The target was FH1/FH2 domain-containing protein 3-like, from Euteleostomi.

Target sequence: MTVLPAVHVIKTAILNFDEFAINKEGIEKILTMTPSEEEKQKIQEAQLANPDVPLGSAEQFLLTLSSISGLSARLQLWAFKLNYETLEKEIAEPLFDLKLGMEQLAKNKTFKRILATLLAIGNFLNSTSAKGFELNYLEKVTEDVYSEIPSITRSARVEFEQLSDSLVQLERKCKTSWDNLKVMSKHETKALLKNRLTEFLKDCTERIIILKVVHRRIIN

Starting minibinder: SPPPKLSKEASEIGLEVVDRFIKRGKTGQALLLLIVLIMHKSDDKEVQKAIKKAIKKLRKAIAAQ

Predicted complex (target, then binder):
């Protein structure tokens, strides 16, 4: 069970993107607790109607969160920043394993034996009995090359369609994060924070472009 | 210089060996051979169709593992 700090500490952490005060799981929980405009109105109306009755701890928490302009955009941007490296790693590791395997294959002398075998088949004459020999020989040569290249062994387990979908979703989340930065920036007075977040999203954008280029070269 | 293209006959033999690997659950060997067939693809339209079918069959076999 996660214990959240005092609401003042939470507000300050959100305003400064303080990862040491609130972790990734805490930010995601706070996102689900973001007050609606209706909830904010009800609390304010109850306070006006009964000014001598103090707000409960839950209402005080919701009012404090609602005092942050652009709260939803700010929290979504922060959640993306905290999750980005994990999201990228889940795409990049299998993608570069496959790229390495293809590079090792291109350098492998035994790979040229597969190609030479296939080219030689086009030069042989005879019919059905020669076909049986050629099938068995090609199978053996392919097994030999496969055993020599460990990266190809790992690459056979890669789900390419899943990687394509994951890459599209990562790019979409990055574009959404640019939009959230724009919304947040209307209310943010700290130039250093805005610059830091802008540079972060620029870096993410560049890294995603690299992943897209590598992915395109693998897919035809 | 452009890479050499495989004949129809060589491509058909290659695809038959791919099918053998798939049936035996040797999806890595199937992938390796299929990559070579794609890189040196025949101009024959029947071969090109058969390569596309082999890709789909291999994806299904990998997903079943």

All structures and effects on binding were computed by a predictive model, and none was measured.

## Mutant 1: Leu6→Ala + Leu32→Ala

Binder Leu6, in the N-terminal loop, rested against target Leu118 and Leu119, while Leu32 in helix 2 sat among target Leu105, Ile114, Val145 and Tyr146. With both cut to alanine, predicted binding was weaker, and the starting design remained the template for further mutation.

The mutant could not be placed reliably on the target, so its contacts were unknown. Lost hydrophobic burial was a likely cause, though the cost could not be divided between the two leucines.

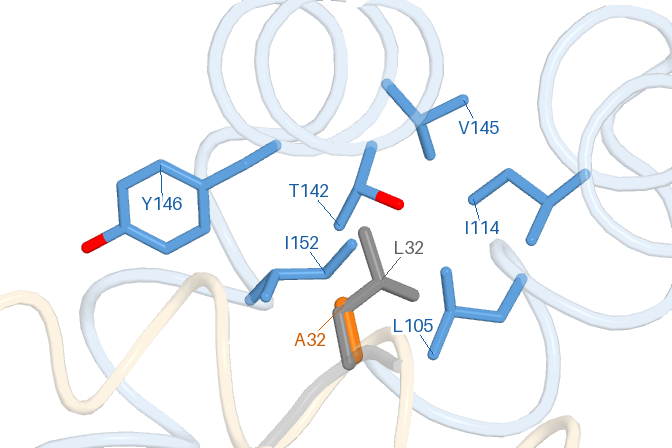
Binder Leu32→Ala near target Leu105, Ile114, Val145 and Tyr146, with the old side chain in gray, the new one in orange and target residues in blue. The close-ups each come from a single predicted structure, whose polar contacts are dashed; the text follows the consensus of the predictions, so the two can differ.

## Mutant 2: Leu31→Asn + His40→Tyr

Leu31 in binder helix 2 only grazed target Ser155 and Ala156, and His40, in the loop after that helix, touched target Leu115. The pair gave a predicted gain and became the template.

Asn31 lay against target Ala156 and hydrogen-bonded to the backbone of Ala156 and Val158. Tyr40 stayed on target Leu115, and binder Ile35 now reached target Met102. An amide can pair with exposed loop backbone as leucine cannot, and tyrosine offers a larger ring to a nonpolar neighbor. Either mutation, or both, could have produced the gain.

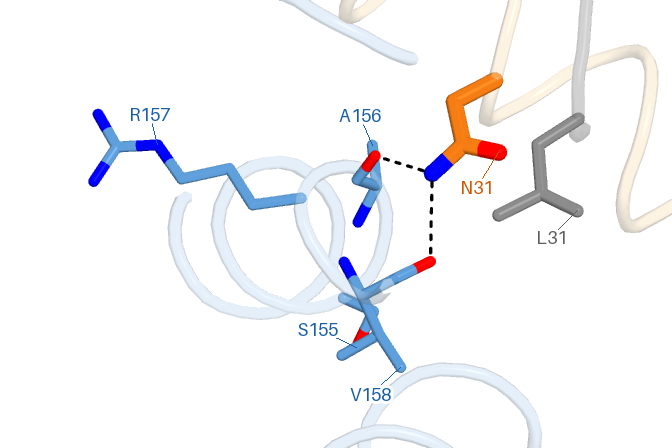
Binder Leu31→Asn beside target Ser155, Ala156, Arg157 and Val158.

## Mutant 3: Phe21→Lys + Leu32→Ile

In the template, Phe21 of helix 1 lay across target Glu139 and Thr142, and Leu32 contacted target Leu105, Val145, Tyr146 and Ile152. The modelled interaction got weaker, so neither mutation was kept.

Lys21 held the same neighbors and added a hydrogen bond to the backbone of target Glu139. Ile32 left target Leu105 and Val145 for Ser155 and Ala156. Binder Lys26 and Gln29 lost their polar links to target Glu143, and binder Leu33 came off target Leu138. Isoleucine, branched closer to the backbone, may have fitted the site poorly, but losing the aromatic ring could also have been responsible.

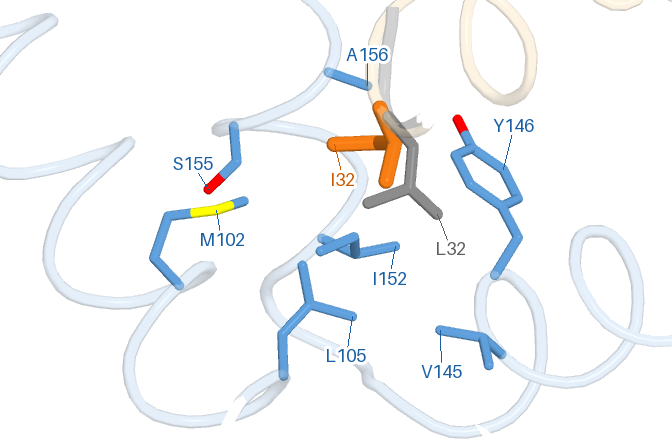
Binder Leu32→Ile among target Leu105, Val145, Tyr146, Ile152, Ser155 and Ala156.

## Mutant 4: Ile35→Gln + Ala64→Ser

Ile35 in binder helix 2 touched target Met102, whereas Ala64, at the end of helix 3, had no lasting contact with the target. Predicted binding was essentially unchanged, and the template stood.

Neither new side chain engaged the target steadily. The contact with target Met102 apparently counted for little in this pose.

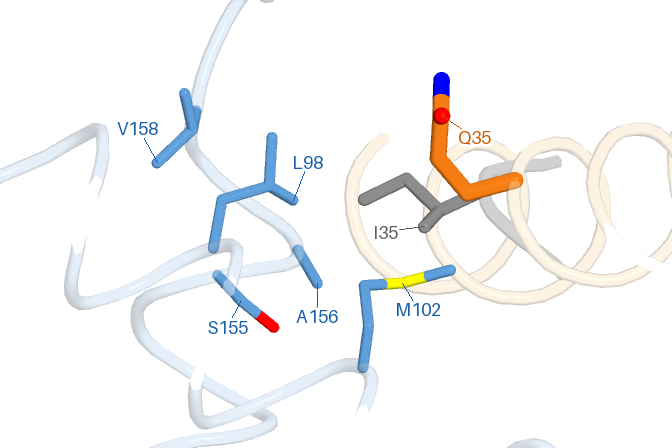
Binder Ile35→Gln with target Leu98, Met102 and Val158.

## Mutant 5: Ile13→Arg

Ile13 in binder helix 1 sat against target Ile121, Lys131 and Leu135. Arginine left the modelled interaction about as strong as before and was not adopted.

Arg13 retained those neighbors and formed a salt bridge with target Glu134, but brought its positive charge close to target Lys131. Elsewhere, binder Lys52 met target Glu161, and binder Ala10 left target Leu118. The favorable and unfavorable changes may have cancelled.

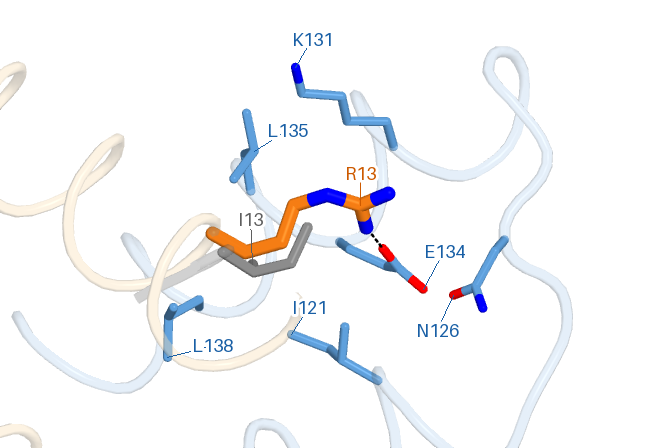
Binder Ile13→Arg near target Ile121, Lys131, Glu134 and Leu135.

## Mutant 6: Ile35→Gln

Binder Ile35, the neighbor of target Met102, was now mutated alone. There was no clear predicted gain or loss, and the template kept isoleucine.

Gln35 found no stable partner, and binder Met39 also lost touch with target Met102. As in mutant 4, this pose seemed to depend little on covering that methionine.

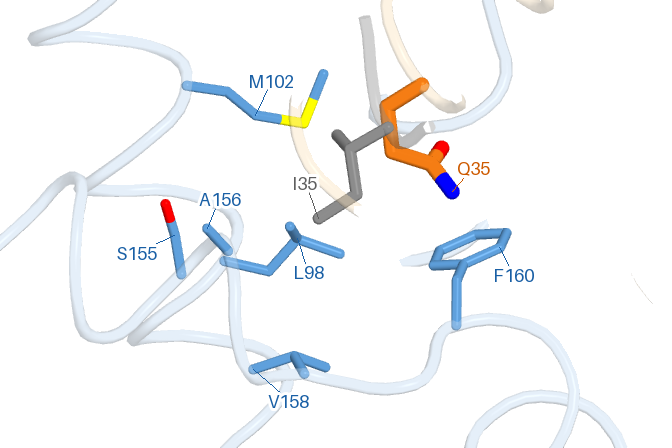
Binder Ile35→Gln with target Met102, Val158 and Phe160.

## Mutant 7: Arg59→Lys

Arg59 in binder helix 3 made only glancing contact with target Glu159, Glu161 and Gln162. Predicted binding held level with lysine, and the template was unchanged.

Lys59 just brushed target Gln162. The swap preserved a flexible positive charge near an acidic stretch, probably leaving little to distinguish the two designs.

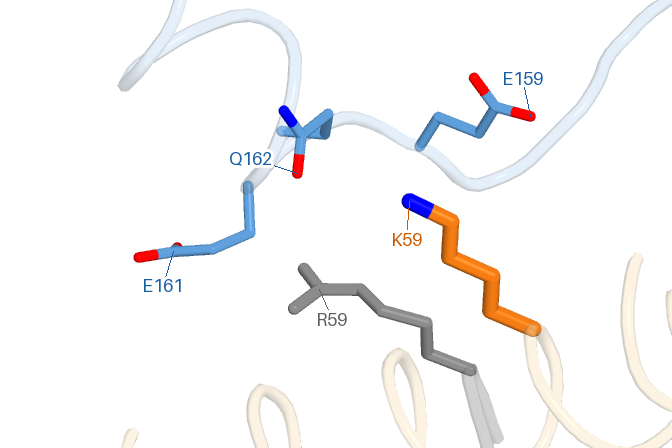
Binder Arg59→Lys near target Glu159, Glu161 and Gln162.

## Mutant 8: Gln29→Leu + Ile35→Gln

Gln29, early in binder helix 2, hydrogen-bonded to target Glu143 and leaned on Tyr146, while binder Ile35 touched target Met102. The modelled interaction stayed much the same, and the pair was set aside.

Leu29 could not make the side-chain hydrogen bond but lay against target Thr142, Glu143 and Tyr146, and Gln35 reached target Phe160. The salt bridge from binder Lys26 to target Glu143 disappeared. New packing may have compensated for the lost polar contacts.

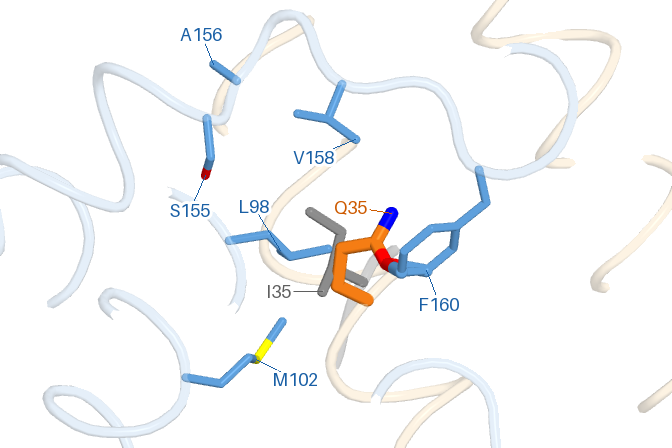
Binder Ile35→Gln in the double mutant, with target Met102, Val158 and Phe160.

## Mutant 9: Val17→Thr + Leu32→Gln

Val17 in binder helix 1 nestled against target Leu135, Leu138 and Glu139, and Leu32 against target Leu105, Val145, Tyr146 and Ile152. Making both polar brought a predicted loss, and the template was retained.

Thr17 no longer touched target Leu135. Gln32 traded target Leu105 and Ile152 for Phe111 and Thr153, and hydrogen-bonded to the backbone of Tyr146. That bond probably did not repay the cost of stripping water from polar groups in nonpolar surroundings. Alanine, isoleucine and glutamine at binder position 32 had each accompanied a loss, though always alongside another mutation.

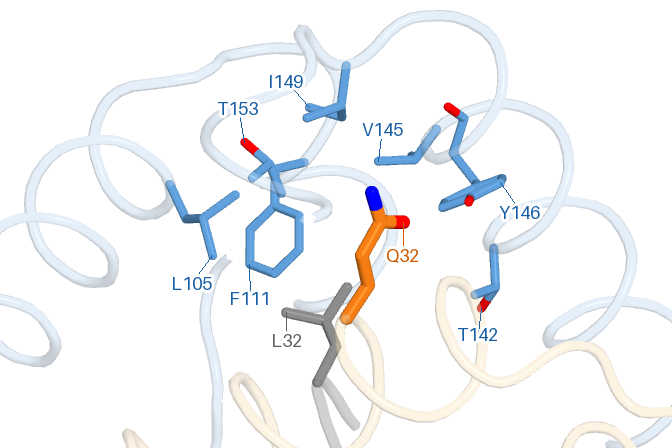
Binder Leu32→Gln among target Leu105, Phe111, Val145, Tyr146 and Thr153.

## Mutant 10: Ser7→Phe + Arg24→Lys

Ser7 in the binder's N-terminal loop had no regular target partner, and Arg24 in helix 1 formed a salt bridge with target Glu139. Predicted binding hardly moved, so neither mutation was carried forward.

Phe7 settled on target Gly122, and Lys24 preserved the salt bridge. Binder Glu9 gained contact with target Leu125, and binder Ile35 with target Leu105 and Val158, while binder Ala10 left target Ile121. The contacts did not explain why the added packing brought no benefit.

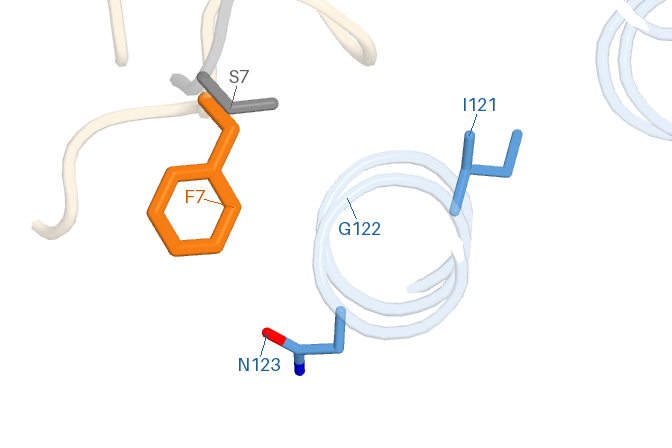
Binder Ser7→Phe beside target Ile121, Gly122 and Asn123.

## Mutant 11: Arg20→Thr

Arg20 in binder helix 1 lay along target Leu135, hydrogen-bonded to Asn136 and formed a salt bridge with Glu139. With threonine, predicted binding was stronger, and this mutant became the template.

Thr20 kept only the contact with target Leu135, and the binder shifted. Its Leu6 reached target Leu115, its Phe21 target Leu138 and its Lys26 target Glu139. Binder Ala10 drew back from target Leu118 and Ile121, and binder Ile13 from target Leu135.

In the new pose, binder Ile35 sat among target Met102, Leu105 and Phe111, and binder Asn31 hydrogen-bonded to target Tyr146 and the backbone of Thr153, Arg154, Ala156 and Arg157. The shorter side chain may have let helix 2 seat better, outweighing the polar contacts given up.

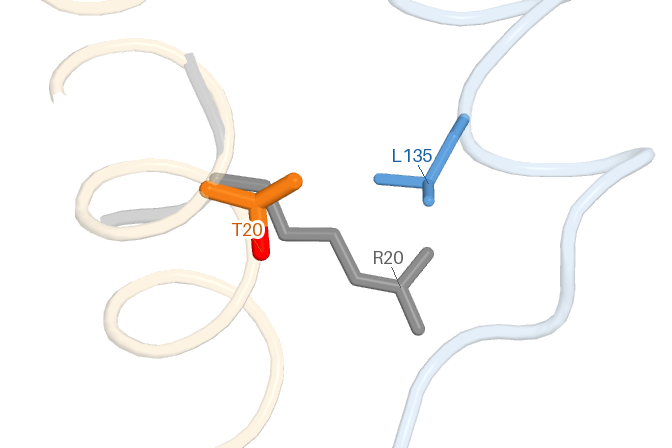
Binder Arg20→Thr beside target Leu135, with the old binder laid onto the new pose.

## Mutant 12: Leu6→Ile + Tyr40→Gln

Binder Leu6 now covered target Leu115, Leu118 and Leu119, and binder Tyr40 also touched Leu115. The result was a large predicted loss, and both mutations were dropped.

Ile6 no longer reached target Leu119, though Gln40 still met target Leu115. The pose moved, and despite some new contacts elsewhere, binder Asn31 lost its hydrogen bonds to target Tyr146 and the backbone of Thr153 and Arg154. Poorer coverage of the leucine patch may have unsettled the wider interface, but neither mutation was tested alone.

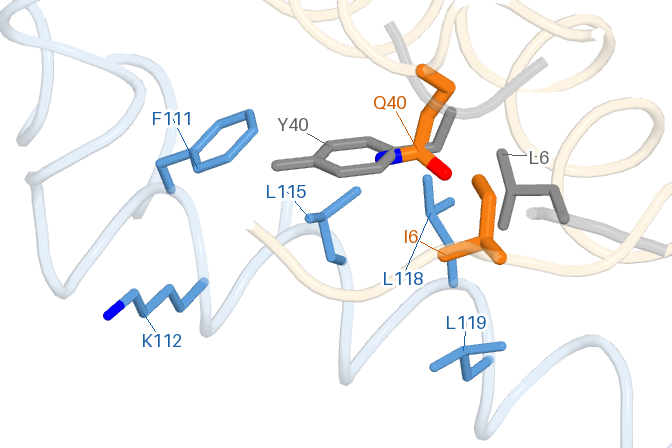
Binder Leu6→Ile + Tyr40→Gln near target Phe111, Leu115, Leu118 and Leu119.

## Mutant 13: Gln29→Leu + Ile35→Gln

The pair from mutant 8 was applied to the Thr20 template. Here binder Gln29 touched target Glu139 and Thr142 and hydrogen-bonded to Glu143, while binder Ile35 contacted target Met102, Leu105 and Phe111. The modelled interaction got far weaker, and the template stayed as it was.

Leu29 again lay against target Thr142, Glu143 and Tyr146, but Gln35 only skimmed target Met102, Leu105 and Ser155. The contacts that binder Leu6, Phe21 and Lys26 had gained in mutant 11 vanished. A once-tolerated pair had become costly, probably because the new pose relied more on these positions.

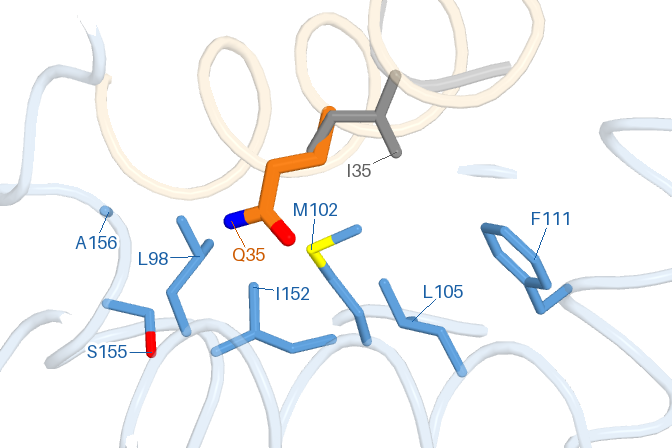
Binder Ile35→Gln in the double mutant, with target Met102, Leu105, Phe111 and Ser155.

## Mutant 14: Ile35→Gln

Only binder Ile35 was changed, at its site among target Met102, Leu105 and Phe111. Predicted binding was much weaker, and isoleucine stayed in the template.

Gln35 had left that cluster and made only faint contact with target Val158 and Phe160. Binder Asn31 lost its hydrogen bond to target Tyr146, and a restored salt bridge from binder Arg24 to target Glu139 did not compensate. The contrast with mutant 6 suggested that position 35 needed a nonpolar side chain once it was more deeply engaged in the hydrophobic site.

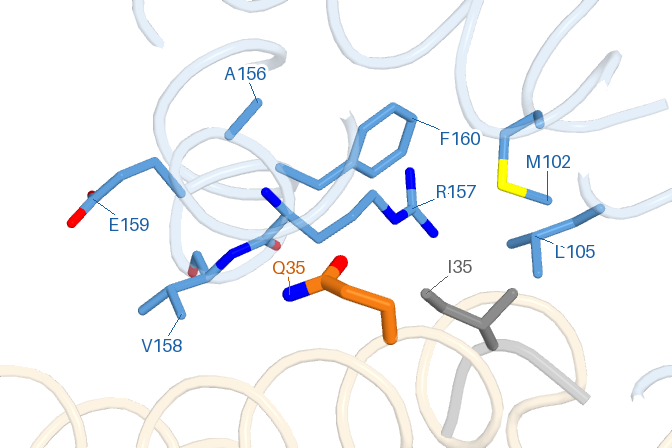
Binder Ile35→Gln with target Met102, Leu105, Val158 and Phe160.

## Mutant 15: Gln29→Leu

The other half of the pair replaced binder Gln29, which touched target Glu139 and Thr142 and hydrogen-bonded to Glu143. A large predicted loss followed, and the mutation was discarded.

Leu29 contacted target Thr142, Glu143 and Tyr146 without the hydrogen bond. The binder shifted, returning its Ala10 to target Leu118 and Ile121 and undoing the recent contacts of its Leu6, Phe21 and Lys26. Because the same bond had been dispensable in mutant 8, glutamine probably mattered for holding this particular pose.

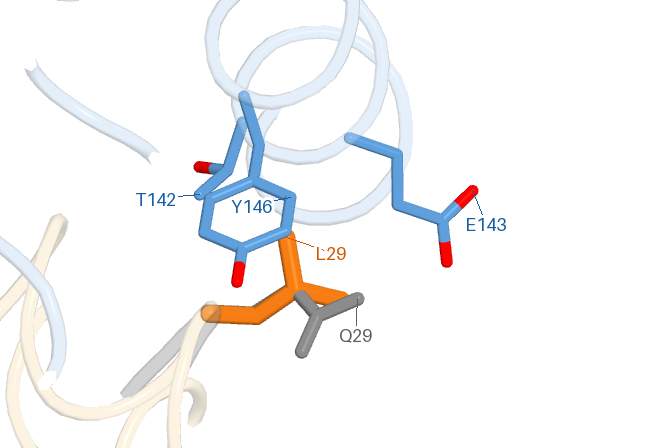
Binder Gln29→Leu near target Thr142, Glu143 and Tyr146, with the old binder laid onto the new pose.

## Mutant 16: Ala10→Leu

Ala10 in binder helix 1 lightly brushed target Leu118 and Gly122. Leucine made the modelled interaction much weaker and was not kept.

Leu10 pressed against target Leu118, but the pose changed and binder Leu6 lost target Leu115, Leu118 and Leu119. The larger side chain likely crowded Leu6 off the patch, displacing more packing than it supplied.

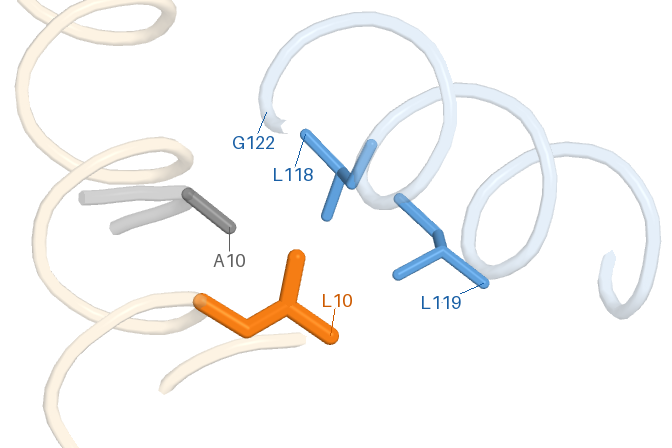
Binder Ala10→Leu near target Leu118, Leu119 and Gly122.

## The resulting design

The best design was mutant 11, carrying Arg20→Thr + Leu31→Asn + His40→Tyr. Its predicted binding was far stronger than that of the starting design, and its interface was modelled with confidence.

Final sequence: SPPPKLSKEASEIGLEVVDTFIKRGKTGQANLLLIVLIMYKSDDKEVQKAIKKAIKKLRKAIAAQ

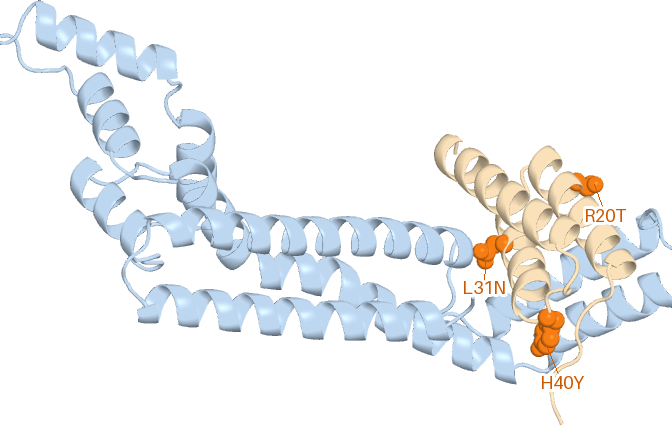
The whole final complex, with the target in pale blue, the binder in pale orange and the side chains that differ from the start as orange spheres.

## What the predictions favored

The predictions favored a nonpolar face on binder helix 2, with Leu32, Ile35, Val36 and Met39 covering target Met102, Leu105, Phe111, Ile114, Val145 and Tyr146. Binder Leu6 and Tyr40 extended this onto the leucine patch around target Leu115, and binder Val17 and Phe21 covered target Leu135 and Leu138. Of these positions, only Ile35 was tested by a single mutation. Helix 3 added contacts around target Val158 and a salt bridge from binder Arg59 to target Asp165.

Polar side chains suited sites with specific partners: binder Asn31 facing the target's loop backbone from Thr153 to Arg157, and binder Gln29 facing target Glu143. In helix 1, the smaller threonine was preferred to arginine at position 20, and alanine to leucine at position 10.

In the final pose, the predictions argued against bulk at binder position 10, leucine at 29 and a polar residue at 35. Less directly, they discouraged replacing Leu6, Val17, Phe21, Leu32 or Tyr40. They also cautioned against assuming that an added salt bridge would help, or that a mutation tolerated in one pose would remain harmless after the binder had shifted.